The target is a bacterial copper-binding protein of the cupredoxin family, or possibly one domain of it. The site is a surface made mostly of loops, where prolines and aliphatic side chains lie among polar and acidic ones. The binder is a nanobody, numbered sequentially along its chain rather than by an antibody convention. All structures and binding outcomes here come from computation, not from experiment.

Target sequence: MPRTRRALAALALFAALAWLTPAAQAGDTAITIDNFSFTPARVTVPAGTHVVWTNRDDIPHTVTSDDKPRTLKSSPLDTGDQYSMTFDKPGTYAYFCSLHPHMQGTVVVQ

Starting nanobody: QVQLVETGGGLVQPGGSLRLSCTASGFTSSYKFMTWYRQAPGKQRELVAVISIRTDKTNYTDSVRGRFTISRDNTKNMVYLQMNSLKPEDTAVYYCNVSFDDSWGQGTQVTVSS

Structure prediction before any mutation:
């Protein structure tokens, strides 16, 4: 009679560790600036939303609107720098990098 | 209160070069960037070049990339714009800035004409 060694199947315990990301505040909407692009390029948010741009590119960029007076008028943002705005009024808010006018984004506020 | 003095403008032919200088005095707060803007007649003032004071990283508007070089002298609170391969469309008053508010110098005129 052969000795049966039952190998105990090691159950891999998948501990669902919630990775603590550096989070924007509750209700914030994040836009990433990288590779000469705003991501997402178009975002739709309710009125009262706080929107945060973070530059992840290795060169400075801006967040600039073309209205008068400018609704969005950041200083240059170095790598890791942020710009933010709370949008209280419904509307469509187009913006661009003032160094790269073809680098464009839109915030739609409902 | 910062005061800005731009120098080095002039009349130059297409393909020529100019070196602009900017002295920032009254500089009493930590500014992160030094910048060059330009304003052509009938146009809005546009950002041309930026340099980070902390990292010396630079960026340029696409129309000048490869032709213009922004640099600074950290010992003298000076910023420079080396402008090569100048074109008629570079004709403008050039301004430096350190604050992104409405504090502007008188600028320096650059005219590129044959």
């Amino acid at each position: 009679m052969p000795r049966t060694r039952r190998a105990l199947a090691a159950l891999a315990l998948f501990a669902a560790l919630a990775w603590l990301t550096p989070a924007a505040q509750a209700g914030d909407t994040a836009i990433t600036i990288d590779n000469f692009s705003f991501t997402p390029a178009r975002v739709t948010v309710p009125a009262g939303t706080h929107v945060v741009w973070t530059n992840r590119d290795d060169i400075p960029h801006t967040v600039t609107s073309d209205d008068k007076p400018r609704t969005l008028k950041s200083s240059p943002l170095d790598t890791g720098d942020q710009y933010s705005m709370t949008f209280d009024k419904p509307g469509t808010y187009a913006y661009f990098c003032s160094l790269h006018p073809h680098m464009q984004g839109t915030v739609v506020v409902q | 209160q910062v005061q800005l003095v731009e120098t080095g403008g002039g009349l130059v032919q297409p393909g020529g070069s100019l070196r602009l200088s900017c002295t920032a005095s009254g500089f009493t707060s930590s500014y992160k960037f030094m910048t060059w803007y330009r304003q052509a007649p009938g146009k809005q003032r546009e950002l041309v070049a930026v340099i980070s004071i902390r990292t010396d990283k630079t960026n340029y508007t696409d129309s000048v990339r490869g032709r213009f070089t922004i640099s600074r002298d950290n010992t003298k609170n000076m910023v420079y714009l080396q402008m090569n391969s100048l074109k008629p469309e570079d004709t403008a008053v050039y301004y430096c800035n350190v604050s992104f508010d409405d504090s502007w110098g008188q600028g320096t005129q650059v005219t590129v004409s044959s």

In the starting model, binder F33, V50 and F100 gather around target P76, while binder S52, R54 and T55 make polar contacts with target D78. Binder L47 and residues 59 to 62 meet target L99 and its surroundings. This design is the current lead until a variant displaces it.

## Variant 1: CDR2

Changing T to V at position 58 and N to R at position 59 makes predicted binding much weaker. Binder T58 only grazes the target, but N59 packs on target I59 and L99 and hydrogen-bonds to H100 and the P60 backbone. A long, charged arginine may suit this largely nonpolar patch poorly. The variant cannot be placed reliably, however, and neither substitution is tested alone.

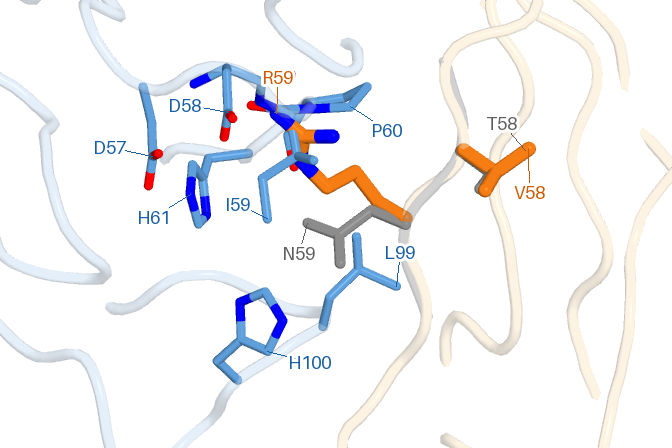
T to V at position 58 and N to R at position 59, overlaid on the earlier pose near target I59, P60, L99 and H100, with old side chains gray, new ones orange and target residues blue. Only one of the repeated predictions is pictured each time, with dashes for its possible hydrogen bonds; the text goes by what most predictions agree on, which may be fewer bonds.

## Variant 2: CDR1 and CDR3

With F to M at position 33 and D to F at position 102, predicted affinity decreases. Binder F33 lies against target P60, P76 and D78, whereas D102 has no consistent partner. Flexible methionine may fill the ring's space less well, or the new phenylalanine may disturb CDR3. With no dependable pose, the question stays open.

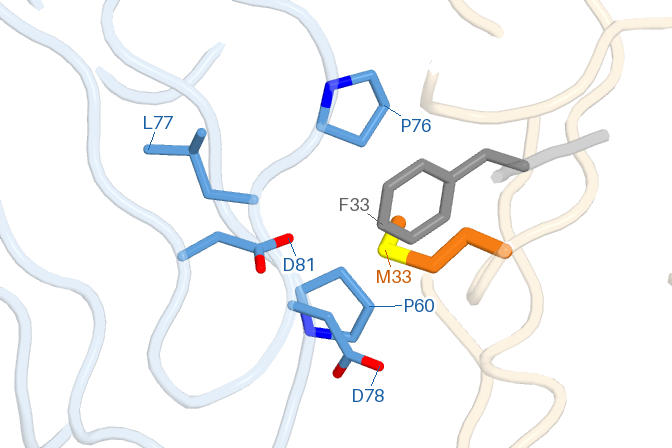
F to M at position 33, beside target P60, P76 and D78.

## Variant 3: CDR2

Pairing S to G at position 52 with N to S at position 59 comes out far behind in the prediction, and the binder's placement becomes uncertain. Glycine lacks the hydroxyl that binder S52 offers target D78. Serine may be too short to reach target I59, L99 and H100 as N59 does. Either loss could matter.

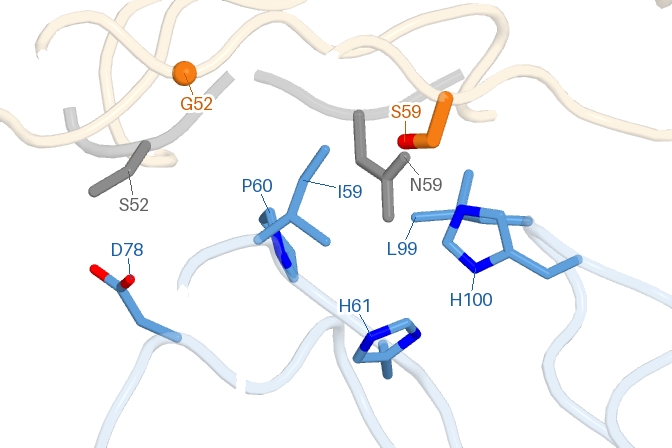
S to G at position 52 and N to S at position 59, with target P60, D78, L99 and H100.

## Variant 4: CDR1 and CDR3

After T to S at position 35 and F to L at position 100, predicted affinity decreases sharply. In the current lead, binder T35 brushes target P76 and F100 rests along S74, S75 and P76. Both replacements are smaller and may leave this stretch poorly covered, though the model yields no trustworthy pose to check.

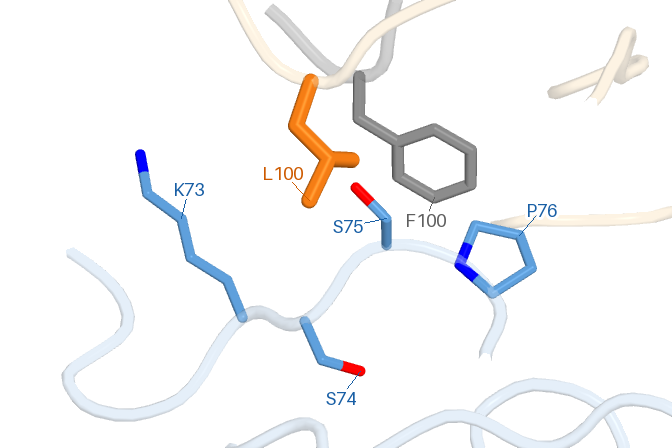
F to L at position 100, alongside target S74, S75 and P76.

## Variant 5: CDR2 and CDR3

For S to R at position 52 together with G replacing F at position 100, predicted binding is stronger. Binder R52 turns the hydrogen bond with target D78 into a salt bridge. G100 gives up the ring's packing and instead hydrogen-bonds to target S75 through its backbone.

The pose also shifts. Binder T35 now packs on target P76, and framework Q44 reaches K68 and the D67 backbone. Meanwhile binder V50, T55 and N59 lose their contacts with target P60, D78 and I59, respectively. Charge pairing and the room left by the ring could both contribute. This variant becomes the current lead, with both substitutions.

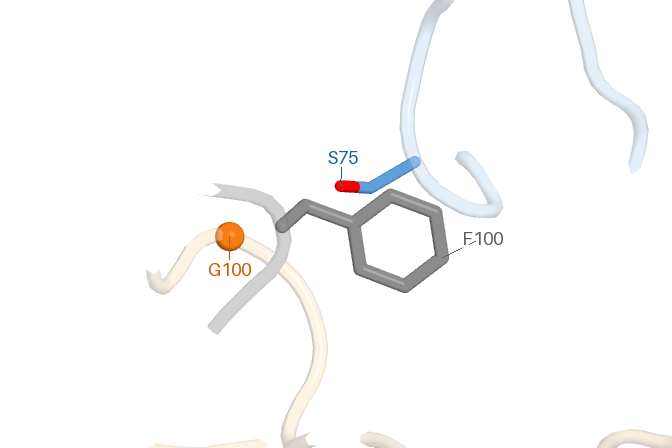
F to G at position 100 near target S75, with the earlier binder superimposed on the variant's pose.

## Variant 6: CDR1

On its own, K to N at position 32 leaves predicted binding far weaker. Binder K32 packs on target D78 and forms a salt bridge with D81. Asparagine is shorter and neutral, so it cannot supply that charge pair. The loss of a reliable pose suggests that the lysine helps anchor the nanobody.

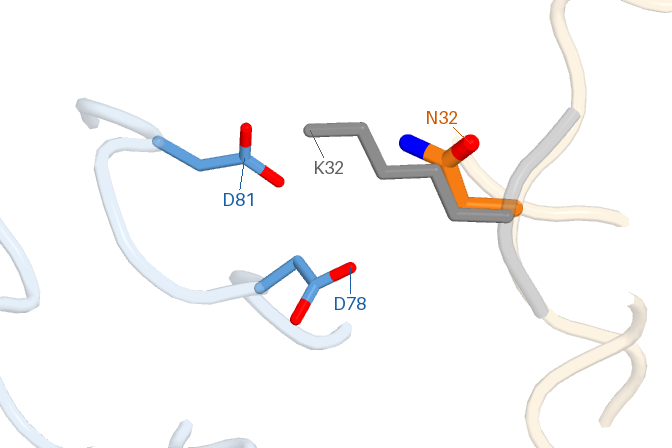
K to N at position 32, facing target D78 and D81.

## Variant 7: CDR2

When N changes to Q at position 59, predicted affinity increases. In the shifted pose, binder N59 packs on target P60 and L99. Glutamine keeps these contacts, adds packing on target I59 and hydrogen-bonds to H100. Its extra methylene probably supplies the reach to recover partners lost in the shift. Q59 joins the current lead.

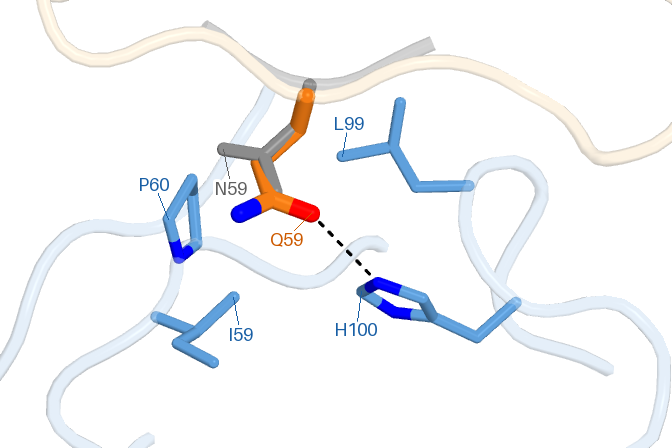
N to Q at position 59, among target I59, P60, L99 and H100.

## Variant 8: CDR1 and CDR3

Combining K to N at position 32 with S to H at position 99 puts the design well behind in the prediction, with no settled pose. Binder S99 only skims target S75 and P76, and histidine might crowd them. But giving up the salt bridge from K32 to target D81 is already costly in variant 6, so little can be concluded about histidine.

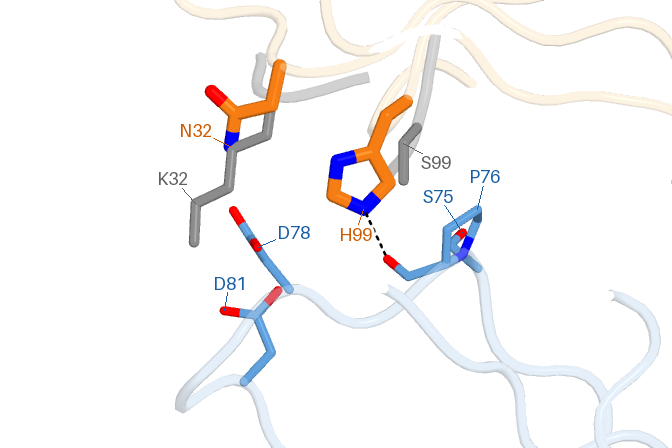
K to N at position 32 and S to H at position 99, near target S75, P76, D78 and D81.

## Variant 9: CDR1 and CDR3

K to T at position 32 plus S to D at position 99 brings a large decrease in predicted affinity. Threonine cannot replace the lysine's salt bridge to target D81, and aspartate puts a negative charge beside target S75 and P76. Both make the binder less electrostatically suited to an acidic neighborhood, a plausible reason that no convincing pose emerges.

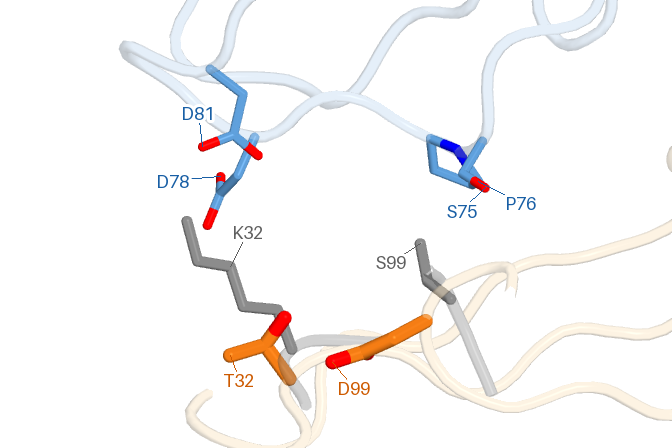
K to T at position 32 and S to D at position 99, overlaid on the earlier pose with target S75, P76, D78 and D81.

## Variant 10: CDR3

With S to V at position 99, predicted binding is weaker. Valine packs on target P76, which serine only skims, and binder L47 gains contact with that proline too. Binder T35, though, loses its own packing there. The branched side chain may simply rearrange an already occupied space while sacrificing a hydroxyl. Added nonpolar contact does not guarantee a better fit.

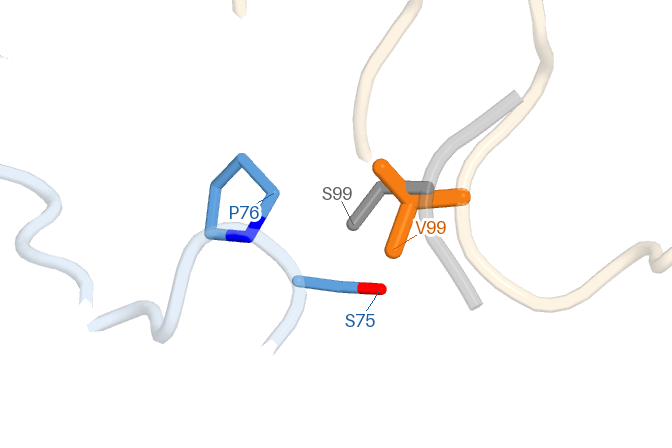
S to V at position 99, next to target S75 and P76.

## Variant 11: CDR2 and CDR3

Substituting V to M at position 50 and S to Y at position 99 makes predicted affinity decrease steeply. Binder V50 packs on target P76 and L99, and binder S99 also borders P76. Enlarging both could overfill the space around the proline, but the pose is too uncertain to show a clash or single out either substitution.

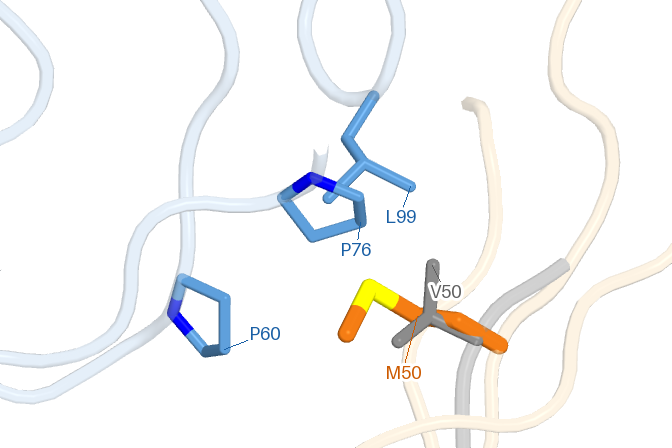
V to M at position 50, with target P60, P76 and L99.

## Variant 12: CDR1

The variant with K to D at position 32 falls far behind in the prediction and has no dependable placement. A carboxylate replaces the positive charge that faces target D78 and D81, so attraction probably turns to repulsion. The asparagine, threonine and aspartate variants all lack the length and charge of binder K32, and all fare poorly.

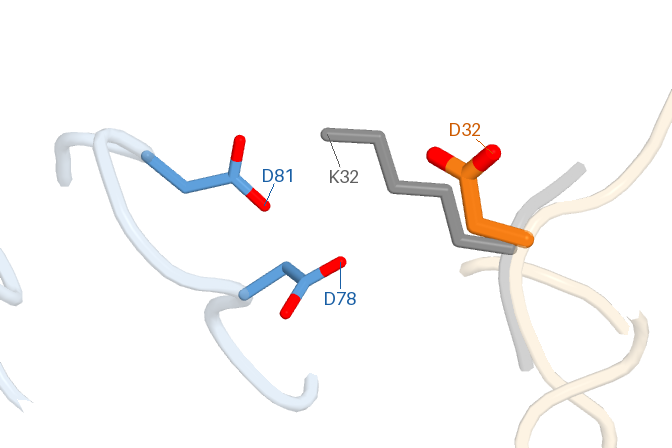
K to D at position 32, overlaid on the earlier pose beside target D78 and D81.

## Variant 13: CDR3

Following D to N at position 101, the design comes out ahead in the prediction. Neither side chain touches the target consistently, and binder Q59 loses its hydrogen bond to target H100, so contacts do not explain the gain. Removing a negative charge may ease the approach to an acidic surface or alter the loop's shape. N101 is carried forward.

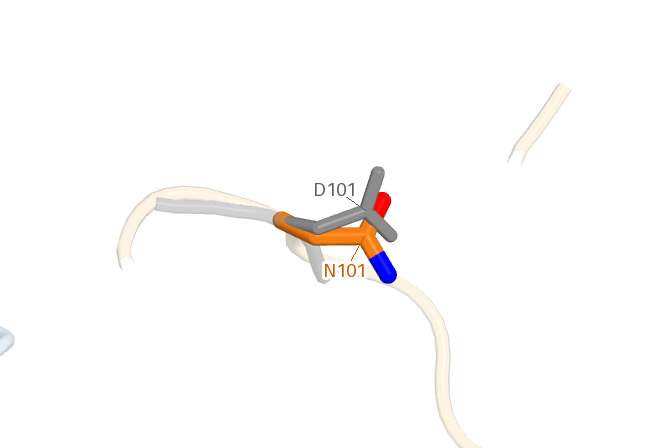
D to N at position 101, with no target residue close enough to draw.

## Variant 14: CDR2 and CDR3

With R to S at position 52 and S to D at position 99, predicted binding is substantially weaker. Binder S52 makes no lasting contact in place of the salt bridge to target D78, and K32 also stops packing on D78. In the current lead, binder S99 now hydrogen-bonds to the target P76 backbone; aspartate loses this and only grazes S75. The cost cannot be divided between the substitutions.

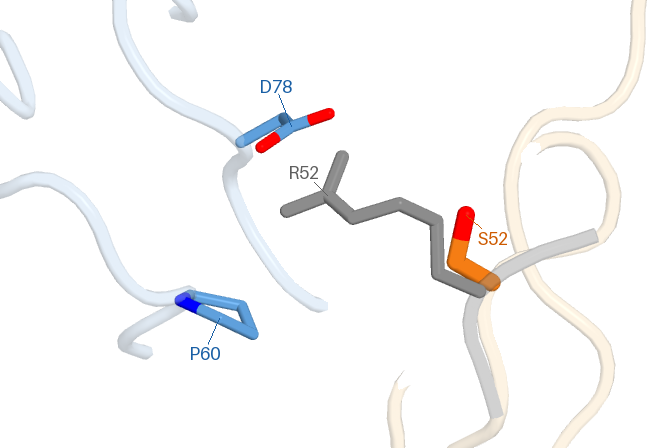
R to S at position 52, near target P60 and D78.

## Variant 15: CDR3

Changing G to H at position 100 decreases predicted affinity by a wide margin. Binder G100 bonds to target S75 through its backbone. Histidine hydrogen-bonds to S75 and D81, and binder Q59 regains its bond to target H100, so the contacts alone would suggest a gain. Perhaps this pose, unlike the starting one, depends on glycine's small size or backbone freedom.

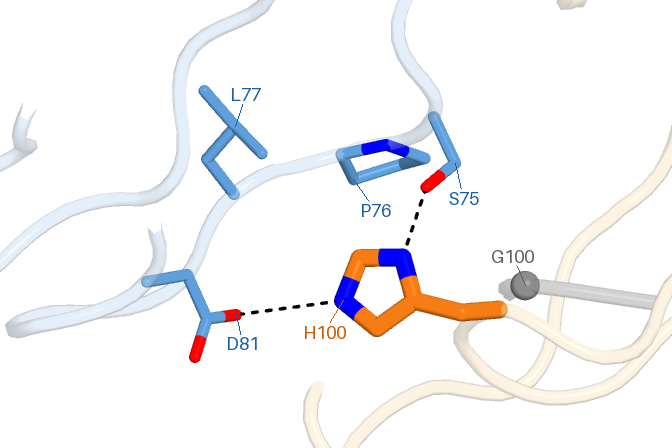
G to H at position 100, with target S75, P76, L77 and D81.

## Variant 16: CDR3

Taken alone, S to D at position 99 gives much weaker predicted binding. The hydrogen bond to the target P76 backbone disappears, leaving glancing contact with S75 and P76, although binder Q59 again bonds to target H100. Serine can donate a hydrogen bond to a proline carbonyl, whereas a charged aspartate cannot, and nearby target acids may also repel it. This substitution could by itself account for variant 14.

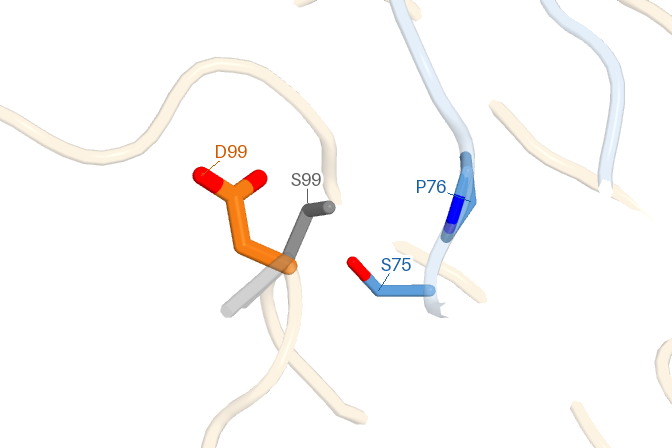
S to D at position 99, beside target S75 and P76.

## Variant 17: CDR2

For R to K at position 52, predicted affinity increases. Lysine preserves the salt bridge to target D78, and binder Q59 picks up packing on target I59. The slimmer charged tip may let CDR2 settle more comfortably, although the contacts differ too little to be sure. The current lead takes on K52.

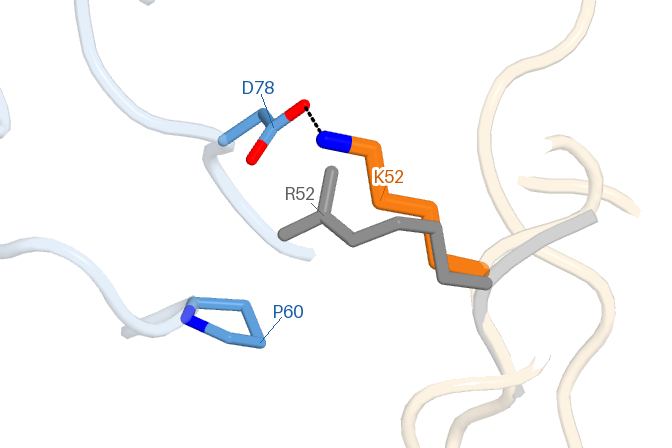
R to K at position 52, with target P60 and D78.

## Variant 18: CDR1 and CDR2

Together, F to L at position 33 and Q to F at position 59 make predicted binding stronger. Binder L33 keeps the packing on target P60, P76 and D78. F59 covers target I59, P60 and L99, a nonpolar patch that plausibly suits an aromatic ring, but cannot make the hydrogen bond to H100 that glutamine forms intermittently.

Elsewhere, binder K32 gains a hydrogen bond to the target T79 backbone, S99 gains one to S75, and L47 packs on P76. Binder T61 loses its bond to the target S98 backbone. Both substitutions are kept, and the credit belongs to the pair.

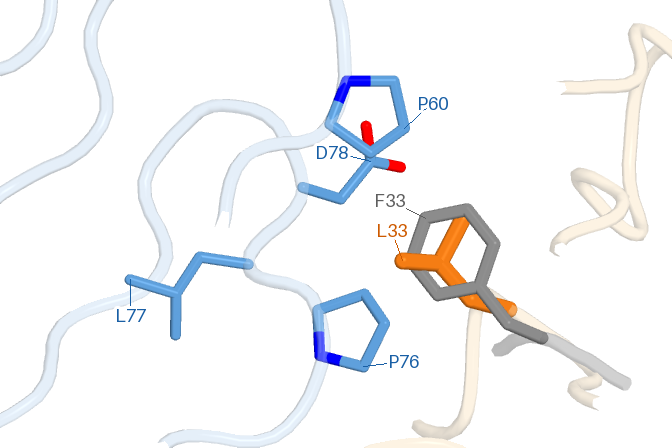
F to L at position 33, against target P60, P76, L77 and D78.

## The resulting design

Variant 18 is the best design overall, far ahead of the start in the prediction and with a confidently modelled interface. It differs from the start at L33, K52, F59, G100 and N101.

Final nanobody: QVQLVETGGGLVQPGGSLRLSCTASGFTSSYKLMTWYRQAPGKQRELVAVIKIRTDKTFYTDSVRGRFTISRDNTKNMVYLQMNSLKPEDTAVYYCNVSGNDSWGQGTQVTVSS

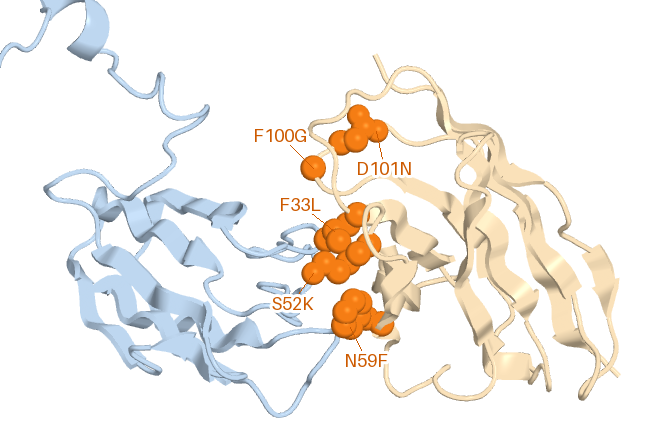
The whole final complex, with the target pale blue, the binder pale orange and side chains that differ from the start as orange spheres.

## What the target asks of a binder

The predictions favor long, positive side chains opposite the target's acids: binder K32 for target D81, and lysine ahead of arginine at binder position 52 for target D78. They also favor nonpolar cover around target P76, supplied by binder L33, T35, L47 and V50. Binder position 59 appears to need enough reach to span target I59, P60 and L99, with phenylalanine favored in combination with L33.

In CDR3, the predictions prefer a small hydrogen-bond donor at position 99, glycine at 100 and neutral asparagine at 101. The modelled interface also extends into the framework, where binder G42, Q44 and R45 meet the target loop from D67 to R70, though no variant tests these positions.

The substitutions to avoid, by these predictions, are those that remove the positive charge at binder position 32, put an acid at 32 or 99, or add bulk at 99 or 100 in the final pose, even when the larger side chain makes new contacts.